Side-chain substitutions in a nanobody designed against HPr

The target, the bacterial phosphocarrier protein HPr: MARLERMFLIVNTLGLHARAAAQLVQTANRYRAEVQVTKDGAEVNGKSIMGVLTLAAAKGTQIVVACEGEDAQAAMDALAKVIENGFGEK

The starting nanobody: QVQLQESGGGLVQAGGSLRLSCTTSGFTDSTDLLSWFRQAPGEEREFVGAIVIFVDATYYADSVKGRFTISRDNAKNTFYLQMNSLKTEDTAVYYCAAADVDDSRGFEPKNFQYWGQGTQVTVSS

Backbone model:
């Protein structure tokens, strides 16, 4: 199984607060791939709201998203869209 | 002014069910997190579960996953905790709490600015 990794910048003003973290977690949970998110060497499960919130990633922070599994590319593509759009408030 | 009021507590036998209600008022567009906490005598307040407003995503502590369910009725401004398969260790005062977007960065009591008065749940063996 391929492991995909990409680096992203957090671009939304409030960073990974509850609403933004929920968007990331919901997106990750649509896919079978394992999803890990790393900030400053701390790795958390991207499908865990508690994990993602503990990163406390603020605007301008770099995070690394890793996806591994059969649908890893689809998972990465979806997560990239959400992260790059600042966690998609319409 | 944000206000929260719990109801529905009581005495129930182990294995039973109970539904708690939290009536809410005064929420703004900046209120993004509703949570249930519980506190047993001599213990600190413990996270039970939460719902992220506008996304309607729910999250639970491991100790209650599969047994407790959170839901909302927006027409009644009411937030619920359905508790099934109750155990004696679920005995506690249950609180509902709310957080604004600026402070909703965790599920610890310090992340919540608004609290109800609590409702007692007692599970007998």
């Amino acid at each position: 199984m391929a492991r995909l990794e990409r680096m992203f910048l957090i671009v939304n003003t409030l960073g990974l607060h509850a609403r933004a973290a929920a968007q990331l977690v919901q997106t990750a949970n649509r896919y079978r791939a394992e999803v890990q998110v790393t900030k400053d060497g701390a790795e958390v499960n991207g499908k865990s709201i508690m994990g993602v919130l503990t990163l406390a990633a603020a605007k301008g922070t770099q995070i690394v998203v890793a996806c591994e599994g059969e649908d890893a590319q689809a998972a990465m593509d979806a997560l990239a869209k959400v992260i790059e759009n600042g966690f998609g408030e319409k | 002014q944000v206000q929260l009021q719990e109801s529905g507590g009581g005495l129930v036998q182990a294995g039973g069910s109970l539904r708690l209600s939290c009536t809410t008022s005064g929420f703004t567009d900046s209120t993004d997190l509703l949570s249930w906490f519980r506190q047993a005598p001599g213990e600190e307040r413990e996270f039970v579960g939460a719902i992220v407003i506008f996304v309607d995503a729910t999250y639970y502590a491991d100790s209650v996953k599969g047994r407790f369910t959170i839901s909302r009725d927006n027409a009644k401004n009411t937030f619920y905790l359905q508790m099934n398969s109750l155990k004696t260790e679920d005995t506690a005062v249950y609180y509902c709490a709310a957080a604004d977007v600026d402070d909703s960065r965790g599920f610890e009591p310090k992340n919540f600015q608004y609290w109800g008065q609590g409702t007692q749940v007692t599970v007998s063996s």

The site on HPr combined a loop bearing L14 and H17 with a helical surface, where small A18 and A22, positively charged R19 and polar Q26 adjoined the hydrophobic I49, M50 and L53. The nanobody met it with its three binding loops, CDR1, CDR2 and CDR3. Residues are numbered sequentially along each chain, not by an antibody convention.

All structures and binding changes were computed rather than measured, reflecting how a structure prediction model rated each interface. Each variant was made from, and compared with, the best nanobody so far, called the parent.

The first variant combined Y59F, V101T, G106Y and F107V. In the parent, Y59 in CDR2 rested on HPr A22 and I49. In CDR3, V101 touched HPr L14 and H17, G106 grazed HPr L53, and F107 covered HPr I49, M50 and L53. Predicted affinity decreased. The variant could not be placed reliably on the target; shrinking F107 may have cost hydrophobic contact, but no substitution was isolated.

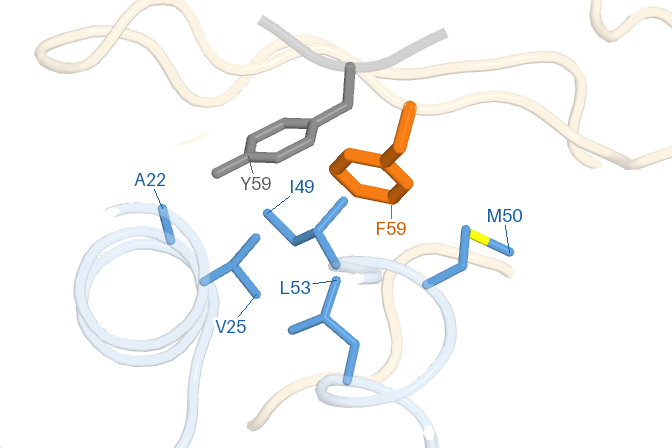
Y59F, with the old side chain in gray, the new one in orange, and HPr A22, V25, I49, M50 and L53 in blue. In every panel, a dashed line is a polar contact in that particular model; the discussion ignores those that don't recur across predictions.

D32I and G106W changed a CDR1 aspartate that hydrogen-bonded to HPr H17 and the glycine near HPr L53. The pair was computed to be unfavorable, and no dependable binding geometry emerged. Isoleucine cannot make that hydrogen bond, and tryptophan needs far more room than glycine, so either could have been responsible.

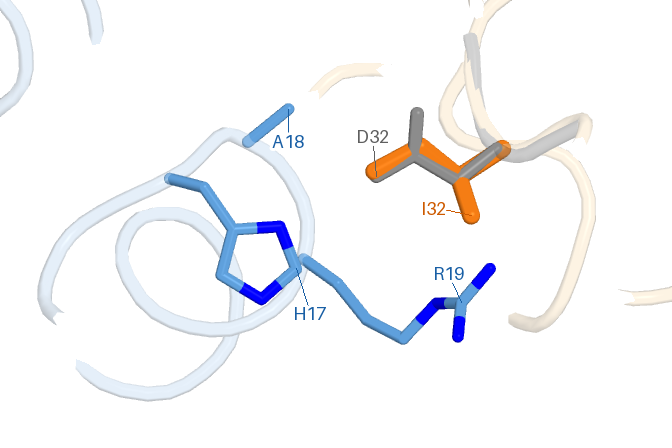
D32I beside HPr H17, A18 and R19.

D29W replaced a CDR1 aspartate that only brushed HPr R19. It was predicted to be harmful. The modelled complex was too uncertain to interpret, although removing a negative charge near arginine may have weakened an attraction.

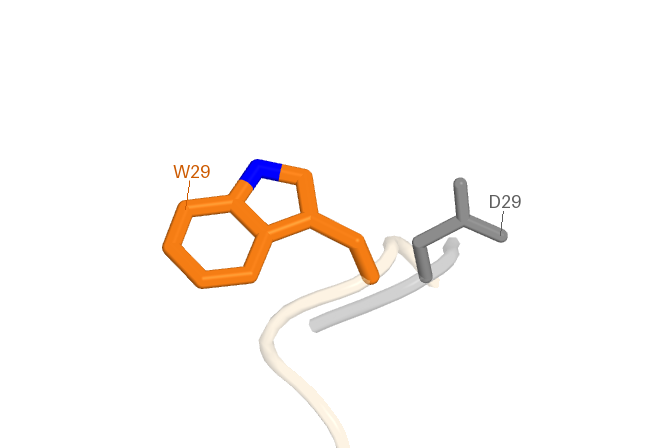
D29W, with no HPr residue close enough to be drawn.

Y59S removed the ring lying on HPr A22 and I49, while D102E lengthened a CDR3 side chain that scarcely reached HPr L14. Predicted affinity increased, and this variant became the parent. The nanobody shifted, with S59 against HPr M50 and E102 against HPr L14. Its D32 exchanged the hydrogen bond to HPr H17 for packing and a salt bridge with HPr R19, which also gained a backbone hydrogen bond with nanobody D29. Meanwhile, nanobody V52 left HPr R19 and A22. The gain may have come from this rearrangement and cannot be assigned to either substitution alone.

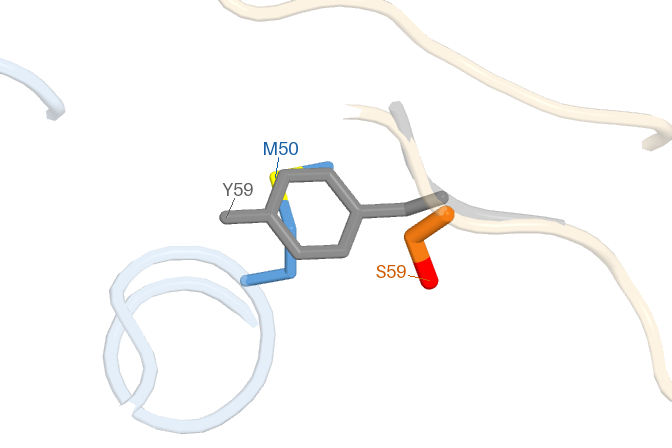
Y59S beside HPr M50.

S30D, V52W, S104Y and F107Y came together. S30 lay at the edge of HPr R19, V52 contacted HPr I49 and M50, S104 hydrogen-bonded to the backbone of HPr A18, and F107 sat on HPr M50 and L53. Predicted affinity decreased sharply. No reliable arrangement was found, perhaps because the larger rings crowded closely fitting positions.

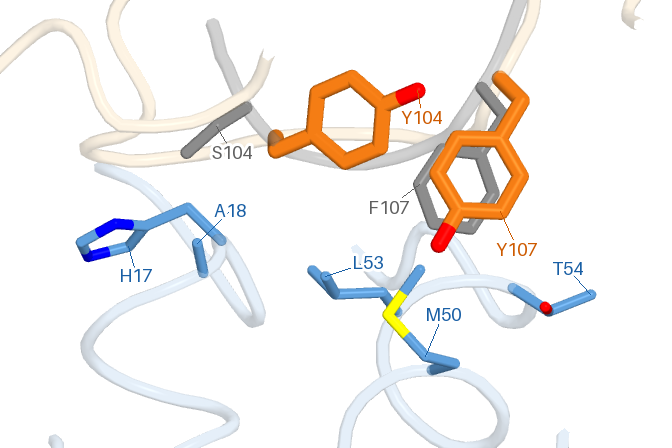
S104Y and F107Y with HPr H17, A18, M50, L53 and T54.

F107Y alone added a hydroxyl to the ring lying on HPr M50 and L53. This was computed to be unfavorable. Tyrosine kept those contacts, but among other adjustments nanobody D32 traded its salt bridge with HPr R19 for hydrogen bonds. A polar hydroxyl may suit this hydrophobic patch poorly, altering how the whole nanobody sits.

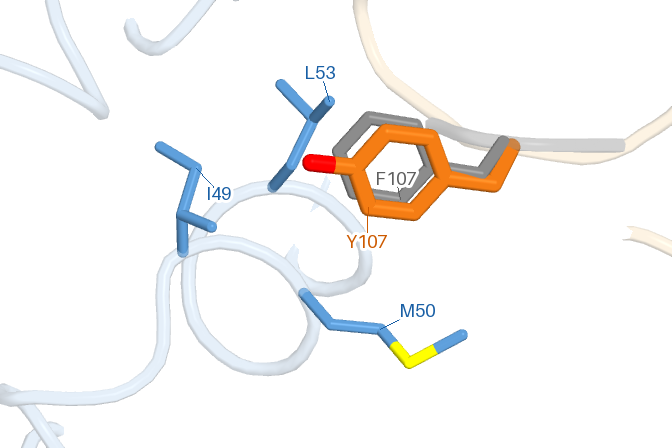
F107Y with HPr I49, M50 and L53.

A50V and V52W enlarged two CDR2 residues: A50, in marginal contact with HPr M50, and V52, set against HPr I49 and M50. Together they were predicted to be very harmful. The nanobody's position became uncertain, and excess bulk was again a plausible cause.

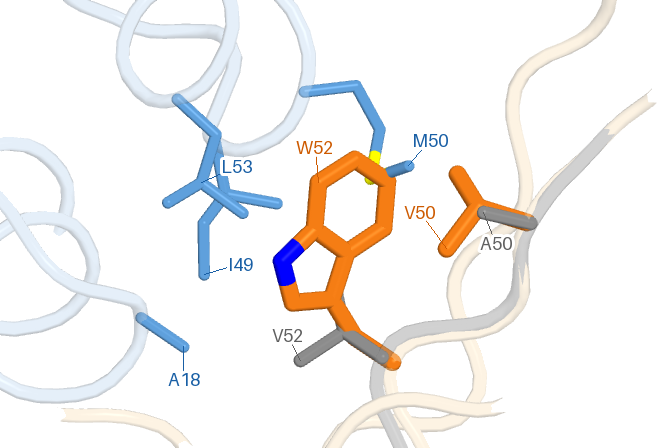
V52W and A50V with HPr A18, I49, M50 and L53.

D32Y was paired with T58N. D32 touched HPr A18 and formed the salt bridge with HPr R19, whereas T58 in CDR2 only skimmed HPr M50. The result was a large decrease in predicted affinity, with no trustworthy model of the complex. Loss of the charge pair seems the likelier cause, though T58N was not tested separately.

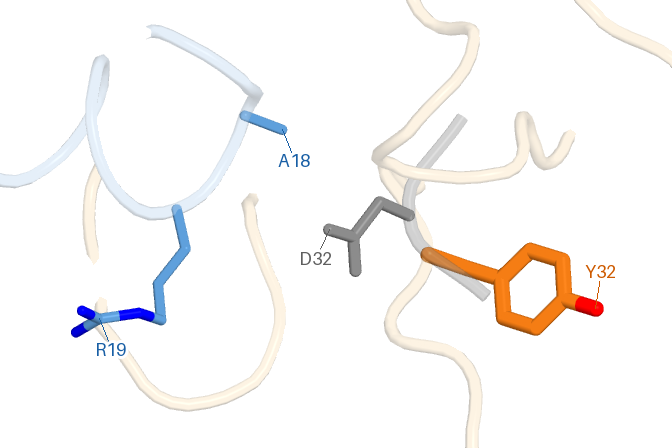
D32Y beside HPr A18 and R19.

V101E replaced a valine that leaned on HPr R19 and made a backbone hydrogen bond with HPr H17. The substitution was predicted to be helpful and was carried forward. Glutamate preserved those interactions and added packing against HPr H17. Its length and its negative charge near HPr R19 may have outweighed repulsion from the nearby HPr E89.

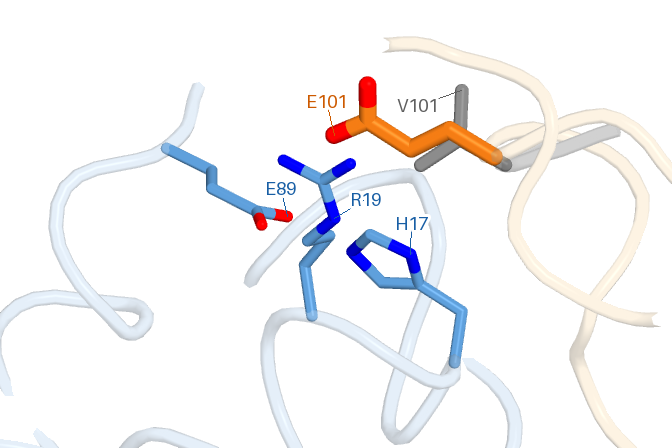
V101E with HPr H17, R19 and E89.

A57F put an aromatic ring in place of a CDR2 alanine that touched HPr M50. Predicted affinity decreased. The ring spread across HPr A22, V25, Q26 and I49, but nanobody D32 lost its salt bridge with HPr R19, and nanobody F54 left HPr A18. The broader local contact apparently did not repay the disturbance elsewhere.

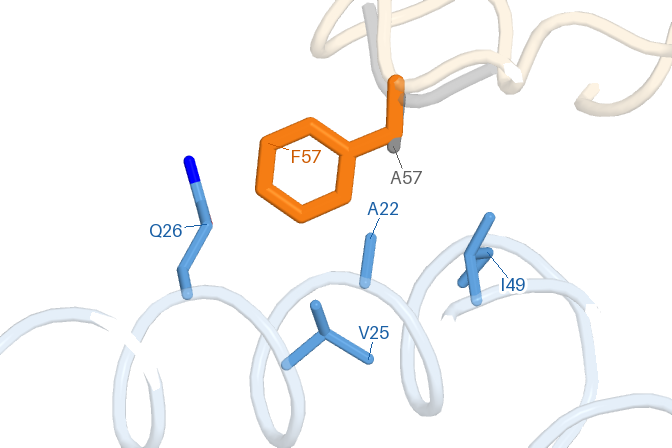
A57F with HPr A22, V25, Q26 and I49.

The next variant contained F54D, A57F, S59T and G106S. In the parent, F54 in CDR2 lay across HPr A18, R19 and A22, both A57 and S59 touched HPr M50, and G106 grazed HPr L53 and A56. The combination was computed to be highly favorable and became the parent. D54 formed a salt bridge with HPr R19, F57 covered HPr A22, V25, Q26 and I49, T59 met HPr I49, and S106 stayed peripheral. Nanobody D32 gained hydrogen bonds to HPr H17 and the R19 backbone while keeping its salt bridge, although nanobody D29 and E101 gave up some contacts. Since A57F alone had been unfavorable, the outcome depended on its companions. Possibly the smaller, acidic D54 let the ring settle while HPr R19 remained engaged.

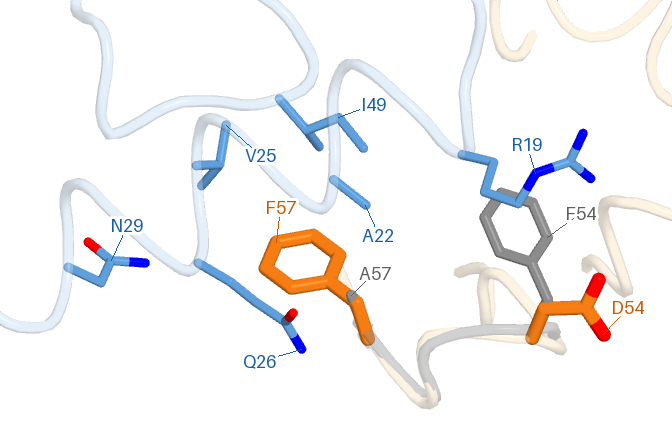
A57F and F54D with HPr R19, A22, V25, Q26, N29 and I49.

V52W was then made alone, at a valine now nestled against HPr A18, R19 and A22. Predicted affinity decreased steeply, and the nanobody could not be positioned with confidence. Every variant containing this tryptophan had fared similarly, suggesting a space too tight for it.

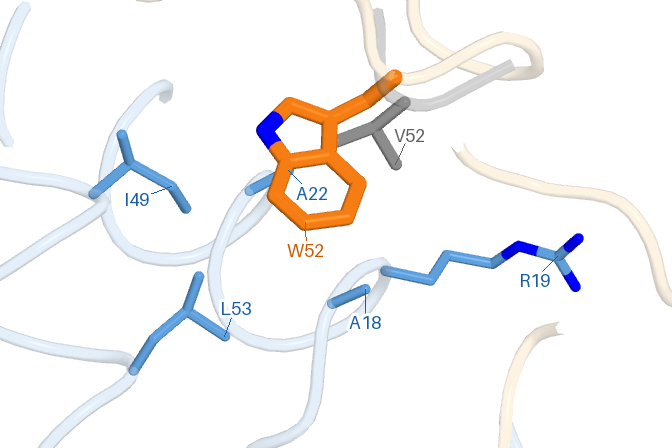
V52W with HPr A18, R19, A22, I49 and L53.

D56N neutralized a CDR2 aspartate in faint contact with HPr Q26. It was predicted to be harmless but offered no clear gain, so the parent was retained. Asparagine made no persistent contact with the target, consistent with a position where charge mattered little.

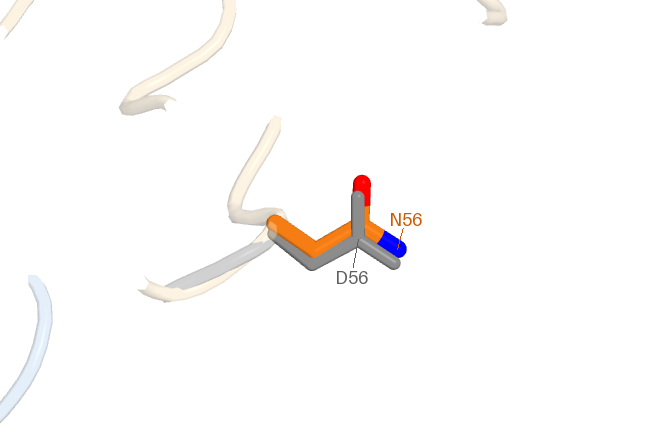
D56N, with no HPr residue near enough to be shown.

F57M substituted a flexible chain for the ring on HPr A22, V25, Q26 and I49. The change was computed to be unfavorable. Methionine reached the same residues, yet nanobody D32 and D54 lost their salt bridges with HPr R19, and nanobody V55 parted from HPr Q23. In this parent, the rigid ring may have helped hold other contacts in place.

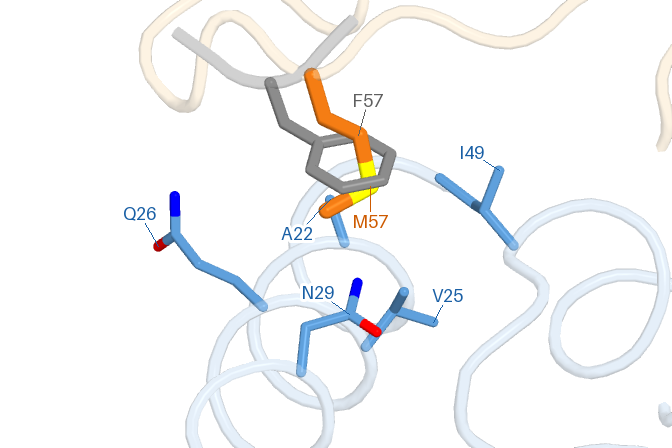
F57M with HPr A22, V25, Q26, N29 and I49.

L33E introduced a charge at a CDR1 leucine resting on HPr A18. This was predicted to be very harmful. Glutamate hardly reached the alanine. The substitution probably both removed hydrophobic packing and placed a carboxylate beside a methyl group that could not compensate for its charge.

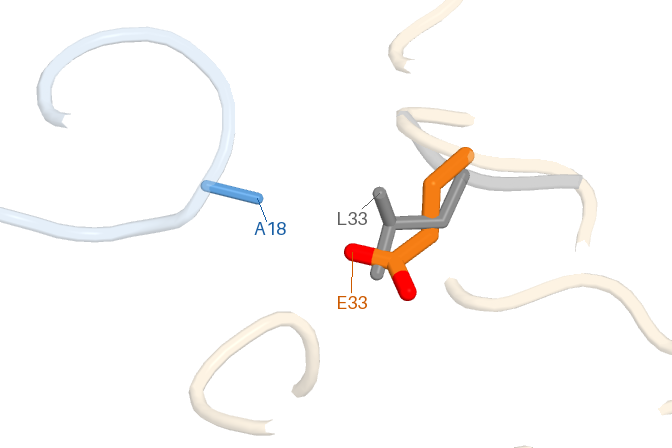
L33E beside HPr A18.

D32S and R105K were made together. D32 hydrogen-bonded to HPr H17 and held HPr R19 by both backbone and side chain, while R105 in CDR3 hydrogen-bonded to the backbone of HPr L14. Predicted affinity decreased. S32 had no stable partner and K105 merely brushed HPr L53, although nanobody E101 rearranged against HPr H17. Serine lacks aspartate's reach and charge, and lysine lacks arginine's hydrogen-bonding geometry, so both may have contributed.

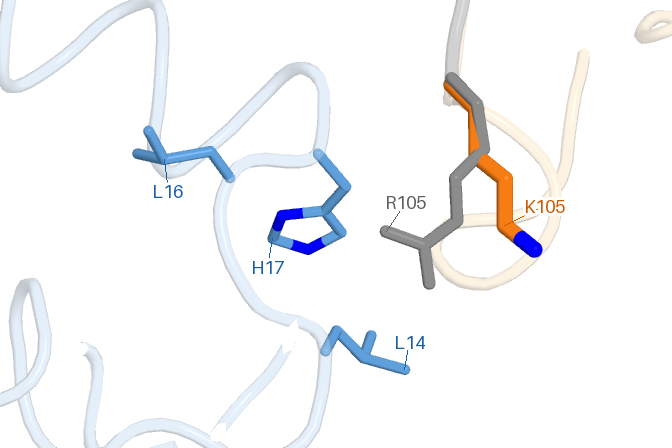
R105K with HPr L14, L16 and H17.

V52I and F57Y slightly enlarged the valine against HPr A18, R19 and A22 and the ring against HPr A22, V25, Q26 and I49. The pair was computed to be unfavorable. Y57 retained the ring's contacts, but I52 no longer touched HPr A22, and nanobody D32 lost its packing on HPr R19. Either addition may have disturbed a close fit.

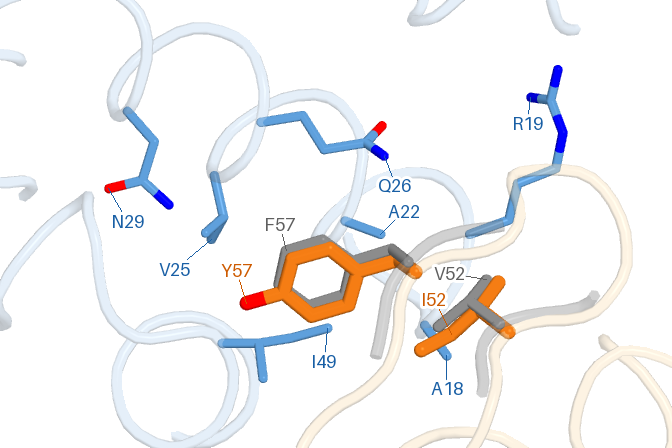
F57Y and V52I with HPr A18, R19, A22, V25, Q26, N29 and I49.

The best design overall carried F54D, A57F, Y59T, V101E, D102E and G106S relative to the start. Its predicted affinity was much higher, and its interface was modelled with confidence.

Its sequence: QVQLQESGGGLVQAGGSLRLSCTTSGFTDSTDLLSWFRQAPGEEREFVGAIVIDVDFTTYADSVKGRFTISRDNAKNTFYLQMNSLKTEDTAVYYCAAADEEDSRSFEPKNFQYWGQGTQVTVSS

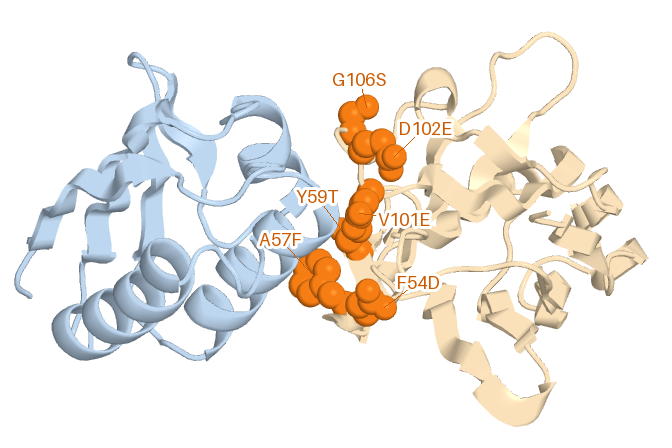
The whole final complex, with HPr in pale blue, the nanobody in pale orange, and side chains that differ from the start as orange spheres.

Against this site, the predictions favor acidic side chains around HPr R19, supplied here by nanobody D32, D54 and E101. They also favor hydrogen bonds along the adjoining stretch of the target: nanobody D32 and E101 with HPr H17, S104 with the backbone of HPr A18, and R105 with the backbone of HPr L14.

Elsewhere they favor nonpolar side chains of matched size: leucine at nanobody position 33 against HPr A18, a compact valine at 52, and phenylalanine at 107 over HPr I49, M50 and L53. Phenylalanine at 57 suited the surface around HPr V25, but was favored only in the design that also had D54, T59 and S106. Nanobody V55, T59 and framework F47 completed the packing, while position 56 tolerated losing its charge. The predictions argue against tryptophan at 52 or 29, glutamate at 33, tyrosine at 107, methionine in place of F57, and changes that add local contact at the expense of the salt bridges to HPr R19.